# Mutating a nanobody against a PPM-type phosphatase domain

The target is a PPM-type phosphatase domain-containing protein from the fish group Clupeocephala, and the sequence used may be only one domain of it. The site is a largely nonpolar stretch of beta strands, edged by loops. The binder is a 115-residue nanobody (VHH).

Target sequence: MQDAHVLLPDMSNCLSSLPSQVSRLGYFAVFDGHGGARASQFAAENLHHTLASKFPKSNADNLDKLIKKCLLDTFRQTDDDFLKKASSQKPAWKDGSTATCMLVVDNVLYVANLGDSRALPAHPQ

Starting binder: QLQLVESGGGLVQAGGSMRLSCAASRNIERILMGWHRQAPGKQRELVAKIMLDVTYYADSVKGRFTISRDNTKNTVYLQMNSLKVEDTAVYYCAAEDLQRGEEYWGQGTQVTVSS

Computed backbone of the complex, before any changes:
Amino acid sequence: MQDAHVLLPDMSNCLSSLPSQVSRLGYFAVFDGHGGARASQFAAENLHHTLASKFPKSNADNLDKLIKKCLLDTFRQTDDDFLKKASSQKPAWKDGSTATCMLVVDNVLYVANLGDSRALPAHPQ
Amino acid sequence: QLQLVESGGGLVQAGGSMRLSCAASRNIERILMGWHRQAPGKQRELVAKIMLDVTYYADSVKGRFTISRDNTKNTVYLQMNSLKVEDTAVYYCAAEDLQRGEEYWGQGTQVTVSS
């Protein structure tokens, strides 16, 4: 099937280090594949690892901006990695996927989409 | 603590429809809500999830089932159409509070689809 999801209630287990100013890191992502399952499966297997590798490692006054950049870079890297793999096949793979990632950092929810990253502030309680 | 109470289950003919409800004891607006089911002799499986306006469905139910929510009533729904005998199971509401690192489950509601 061409759809996939990943749920990591505690994503900090994927990181080698977490800034001390961050106490909660949660991740939920959905991938809606088309033209085959290879793109959505690749993204489900790799996106959170790439995100973990790029996540800020030290405290920062501008952490919000660093997280937004991290999400943009993560999606770009994952897309580039899949395109390289797909184009190396004979015949080349034509699979594609949409992706939506929800990253919870303490009280802030970040929503990022394939080719577009938007942070949404926490809803009023 | 978050309490979840499912309702709406029962007996239905194949091809029929049924709506399940899950009432939560507090606001669920930013909670990852979902439905799971367990058929006799099988492992519990994911049916659907919703957070904000983002939804996910298992392949076996996509196109037939719709998850939705009403935040003003702290309630999540599962609309089940074109029911099959294979949909017979106990259906559980689940909540994943990613901000608190907490997981909650309801007691389940039986859905029986007769041929």

Numbering runs sequentially along each chain and follows no antibody scheme. Every structure and every effect on binding here is a computational prediction, not a measurement. Each design is made from, and compared with, the best one so far, called the template.

## Design 1: L32Y/L52V

Binder L32, in CDR1, rests on target L7 and F28, while L52, in CDR2, meets target M102 and L109. Mutated by L32Y/L52V, the binder is predicted to bind less strongly, so the template stays.

The variant cannot be placed reliably on the target. Tyrosine may crowd one nonpolar patch, or valine may fall short of the other.

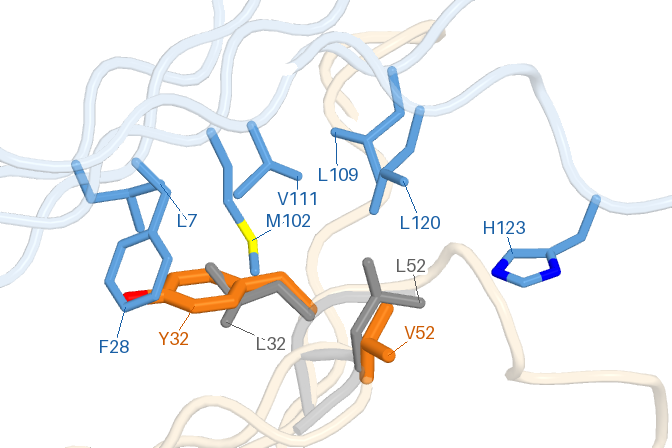
L32Y/L52V laid onto the template's pose near target L7, F28, M102 and L109, with old side chains gray, new ones orange and target residues blue. These views use one predicted model apiece and draw its polar contacts as dashes; the text counts only contacts that most of the models share.

## Design 2: E96M/L98R

In the binder's CDR3, E96 touches target L7 and P9, and L98 touches target P9 and V104. The E96M/L98R form is expected to grip less tightly and is dropped.

Its position is uncertain. Arginine's charge may suit this nonpolar surface poorly, but the two mutations cannot be separated.

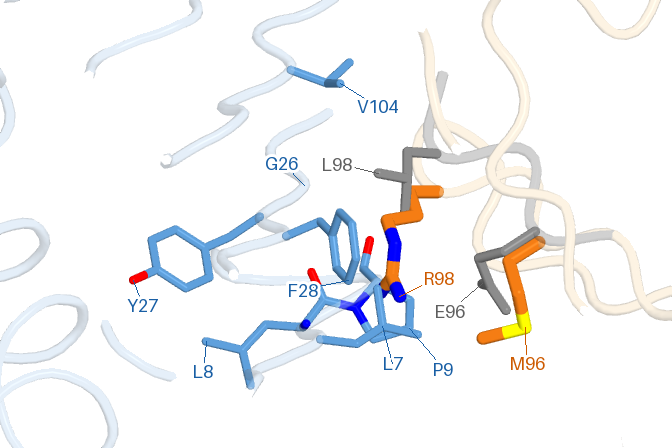
E96M/L98R laid onto the template's pose near target L7, P9 and V104.

## Design 3: T55W/Q99V

Binder T55, in CDR2, grazes target V30. Q99, in CDR3, contacts target V104 and hydrogen-bonds to the backbone of target N107. With T55W/Q99V in place, predicted binding is worse, and the template stands.

No dependable arrangement emerges. Either tryptophan's bulk or the loss of glutamine's hydrogen bond could be responsible.

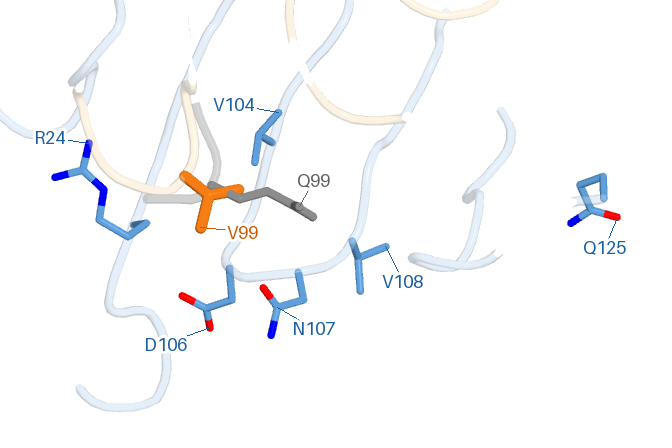
Q99V beside target V104 and N107.

## Design 4: Y56N

Binder Y56, in CDR2, lies across target D3, A4, H5 and V30. When Y56N is introduced, the modelled complex is weaker, so tyrosine stays.

The new contacts are unresolved. Small, polar asparagine probably cannot supply the nonpolar surface that the ring lays against these strands.

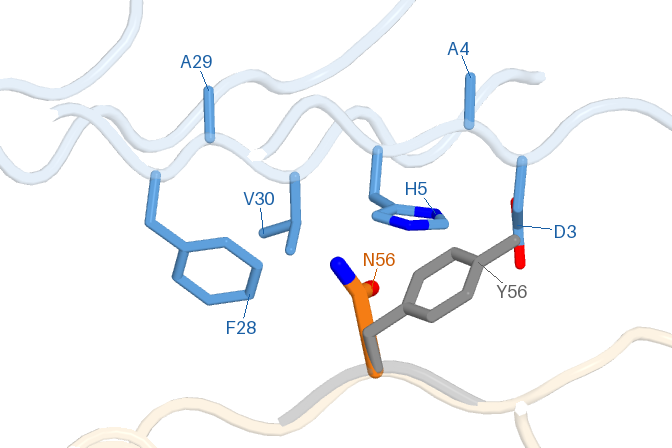
Y56N laid onto the template's pose near target D3, A4, H5 and V30.

## Design 5: R30L/E96Y

Binder R30, in CDR1, hydrogen-bonds to the backbone of target P121 and leans on target A122. Binder E96 meets target L7 and P9. Of the template and the R30L/E96Y variant, the better predicted binder is the template.

The variant has no trustworthy placement. Leucine's side chain cannot donate a hydrogen bond, though the added tyrosine may also contribute.

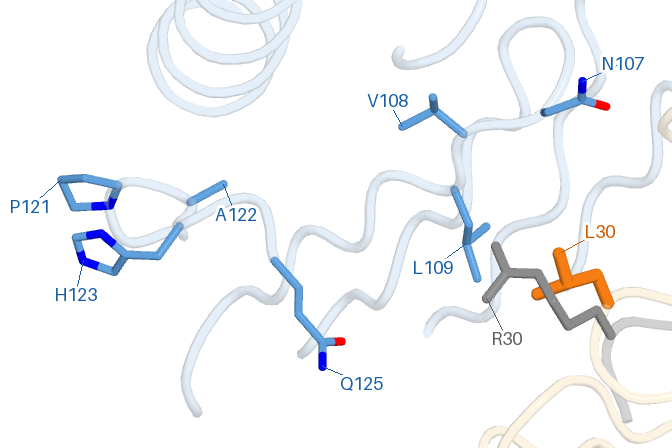
R30L beside target P121 and A122.

## Design 6: Y56F/Q99Y

Binder Y56 covers target D3, A4, H5 and V30, and binder Q99 reaches target V104 and N107. Mutated by Y56F/Q99Y, the binder is predicted to bind more strongly and becomes the template.

Binder F56 keeps the same neighbours without a hydroxyl, while Y99 trades the hydrogen bond for packing against target V104, N107 and A122. Elsewhere, binder D59 no longer sits near the like charge of target D3, but binder L52 loses target L109, and binder K62 loses its salt bridge to target D32. Broader packing or reduced repulsion may explain the gain, and neither mutation can be credited alone.

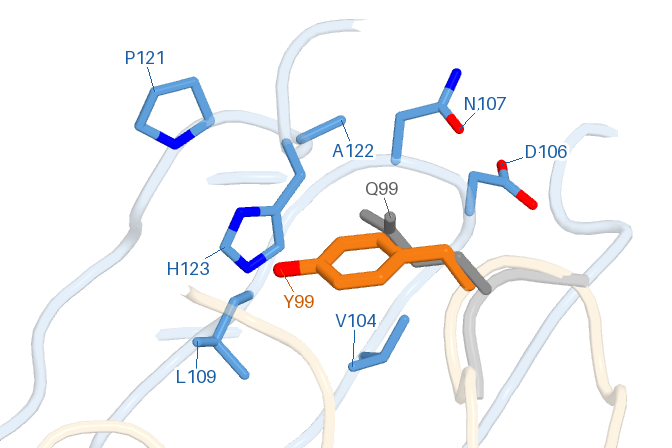
Q99Y beside target V104, N107 and A122.

## Design 7: M51K

Binder M51, in CDR2, nestles against target M102 and L109. The M51K form is expected to grip far less tightly and is discarded.

Its placement is unreliable. The likely cost is burying a charge among hydrophobic side chains, which cannot replace the water that lysine gives up.

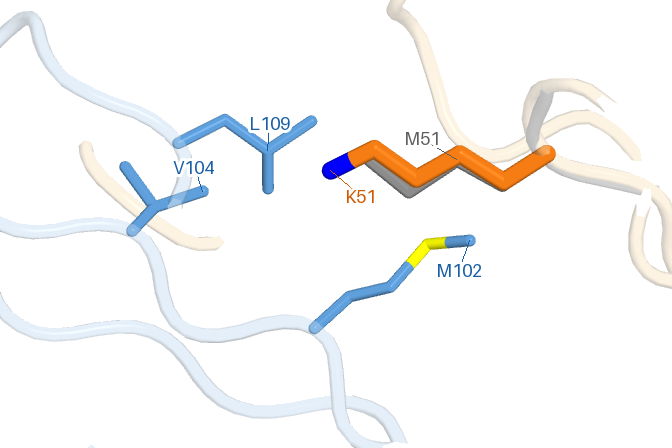
M51K laid onto the template's pose near target M102, V104 and L109.

## Design 8: F56L

Binder F56 spans target D3, A4, H5 and V30. With F56L in place, predicted binding is about the same, and the template keeps phenylalanine.

Binder L56 retains only target H5, while binder L52 regains target L109. Given the asparagine result, hydrophobic character may matter more here than an aromatic ring.

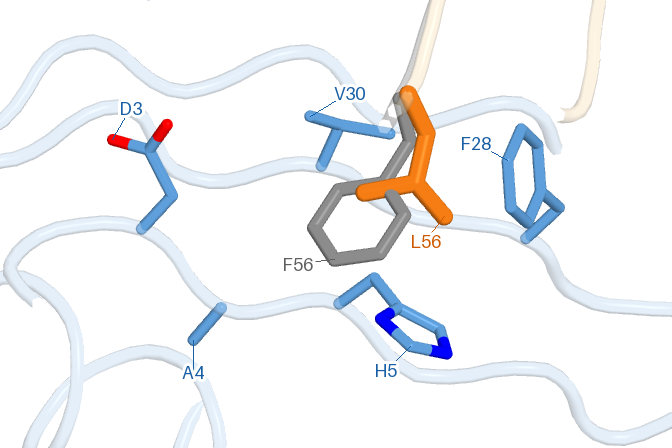
F56L beside target D3, A4, H5 and V30.

## Design 9: L32I/F56E

Binder L32 contacts target L7 and F28, and binder F56 contacts target D3, A4, H5 and V30. When L32I/F56E is introduced, the modelled complex is much weaker, and neither mutation is kept.

The geometry is uncertain. Glutamate would put a negative charge near target D3, plausibly causing repulsion, although isoleucine's different branching could hurt too.

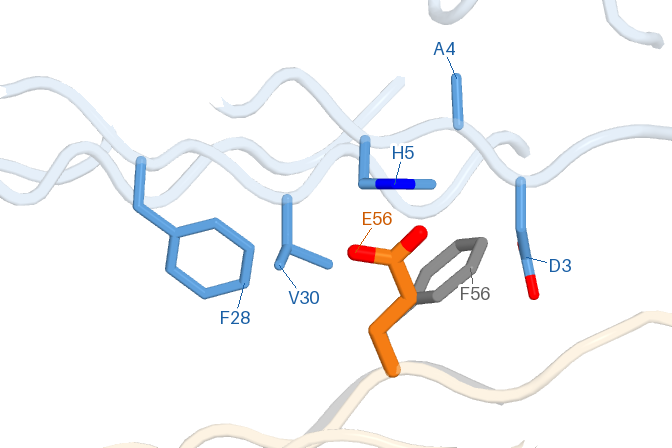
F56E laid onto the template's pose near target D3, H5 and V30.

## Design 10: E29D/Y99L

Binder E29, in CDR1, has no consistent target partner, whereas Y99 lies against target V104, N107 and A122. Between the template and the E29D/Y99L variant, the prediction favors the template by a wide margin.

No new contacts can be assigned. Leucine may fit the ring's place poorly, or aspartate may disturb CDR1.

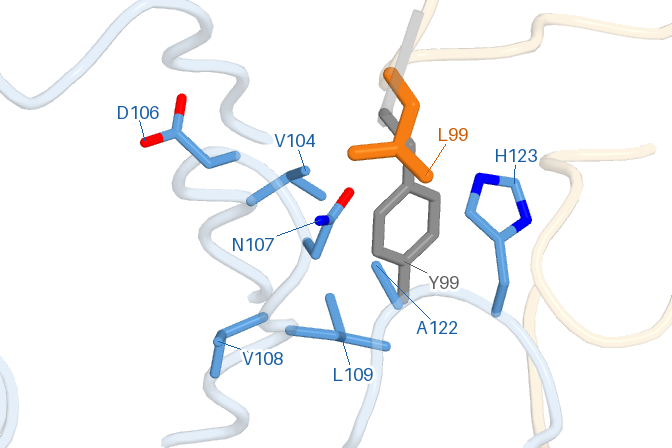
Y99L beside target V104, N107 and A122.

## Design 11: R100Y

Binder R100, in CDR3, only brushes target R24 and Q125. Mutated by R100Y, the binder is predicted to bind far less strongly, so arginine stays.

The variant cannot be positioned with confidence, and arginine's faint contacts do not explain so large a loss.

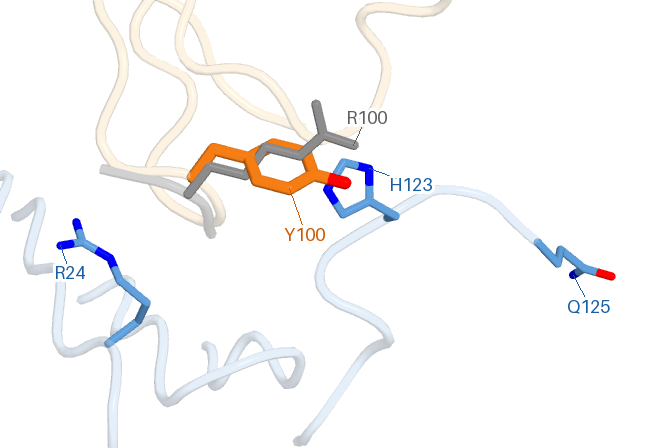
R100Y beside target R24, H123 and Q125.

## Design 12: R30T

In this template, binder R30 rests against target L120 and H123. The R30T form is expected to grip less tightly and is set aside.

Binder T30 merely skims target P124, suggesting that threonine lacks the reach to engage this segment.

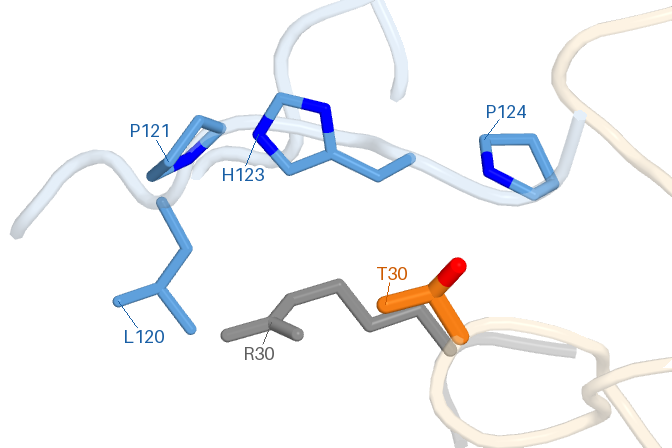
R30T beside target L120, H123 and P124.

## Design 13: Y99V/E103S

Binder Y99 meets target V104, N107 and A122, while E103, also in CDR3, makes no lasting target contact. With Y99V/E103S in place, predicted binding is better, and this becomes the template.

Binder V99 touches target A122 and H123, and its backbone hydrogen-bonds to target R24. Binder N27 gains target P124, and binder R30 gains target A122. The smaller residue may let the loops settle closer, but removing glutamate's charge could also matter. Valine's acceptability here casts some suspicion on T55W in design 3.

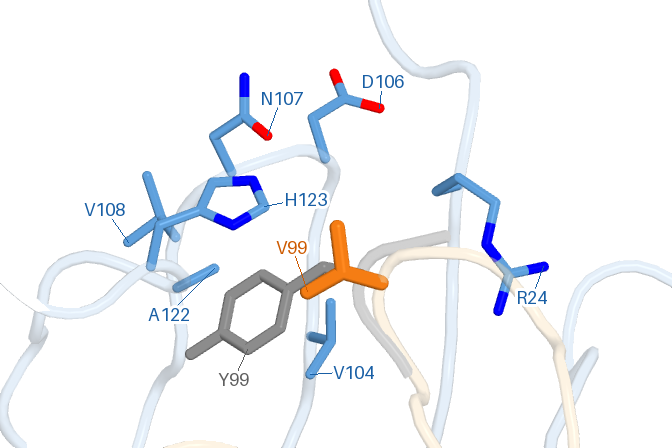
Y99V beside target R24, A122 and H123.

## Design 14: L52H/T55V

Binder L52 sits on target M102 and L109, and binder T55 lightly touches target V30. When L52H/T55V is introduced, the modelled complex is much weaker, leaving the template unchanged.

No clear binding geometry emerges. Polar histidine on a hydrophobic patch is the likelier cause, though neither mutation is tested alone.

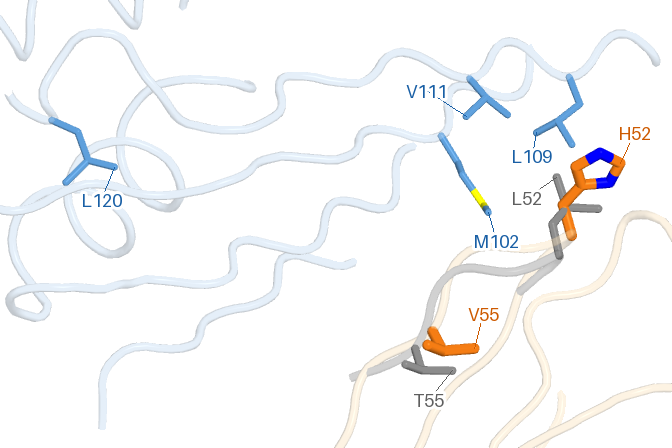
L52H/T55V with target M102, L109, V111 and L120.

## Design 15: R30L/F56L

Binder R30 now hydrogen-bonds to the backbone of target P121 and runs along target A122, H123 and P124. Binder F56 still covers target D3, A4, H5 and V30. Of the template and the R30L/F56L variant, the template is by far the better predicted binder.

The variant's contacts are unknown. Because F56L alone changes little on an earlier template, losing arginine's reach and hydrogen bond is the more probable cause.

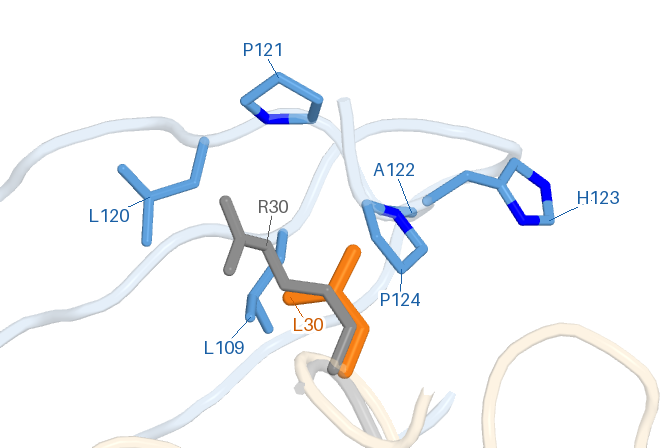
R30L laid onto the template's pose near target P121, A122, H123 and P124.

## Design 16: V99A

Binder V99 contacts target A122 and H123, with a backbone hydrogen bond to target R24. Mutated by V99A, the binder is predicted to bind more strongly, and alanine is kept.

Binder A99 only grazes target R24, V104, D106, A122 and H123, but binder R100 gains a hydrogen bond to target H123. Alanine may help by making room for its neighbour. Size alone is an incomplete explanation, since tyrosine appears here in an improved design and leucine in a much poorer one.

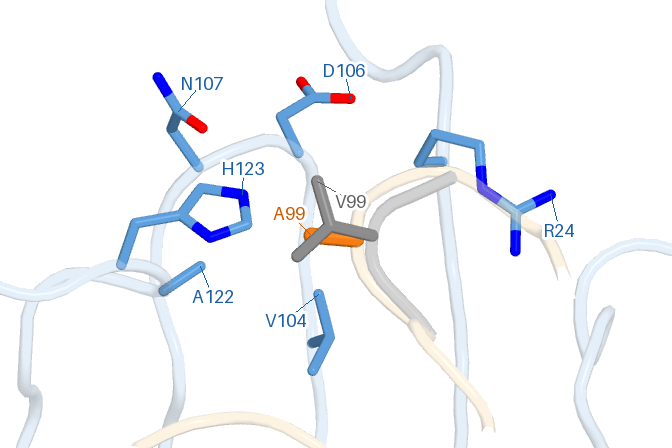
V99A beside target R24, V104, A122 and H123.

## The resulting binder

Design 16 is the best overall, differing from the start by Y56F/Q99A/E103S. It is predicted to bind far better than the starting binder, with moderate confidence in the modelled interface.

Final binder: QLQLVESGGGLVQAGGSMRLSCAASRNIERILMGWHRQAPGKQRELVAKIMLDVTFYADSVKGRFTISRDNTKNTVYLQMNSLKVEDTAVYYCAAEDLARGESYWGQGTQVTVSS

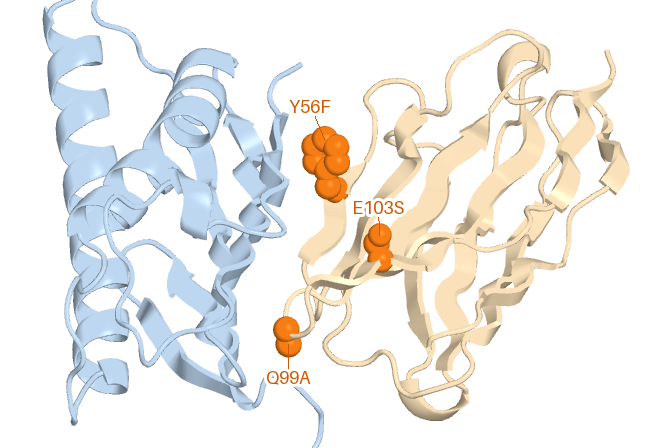
The whole final complex, with the target pale blue, the binder pale orange and the Y56F/Q99A/E103S side chains as orange spheres.

## What this target wants from a binder

The predictions favor a hydrophobic centre: binder L32 on target L7 and F28, binder M51, L52 and V54 around target M102, and binder L98 on target P9 and V104. Binder position 56 suits phenylalanine, with leucine about equal when tried alone.

At the rim, they favor arginine at binder positions 30 and 100, hydrogen-bonding to target P121 and H123 respectively. Alanine is preferred to valine at binder position 99, while the contribution of binder S103 remains unresolved. Binder E96 against target P9 and the salt bridge from binder K62 to target D3 persist, but neither is tested in isolation.

The predictions argue most directly against lysine at binder position 51, asparagine at 56, threonine at 30 and tyrosine at 100. Paired mutations suggest, less firmly, keeping charged or polar groups out of the rest of the hydrophobic centre as well.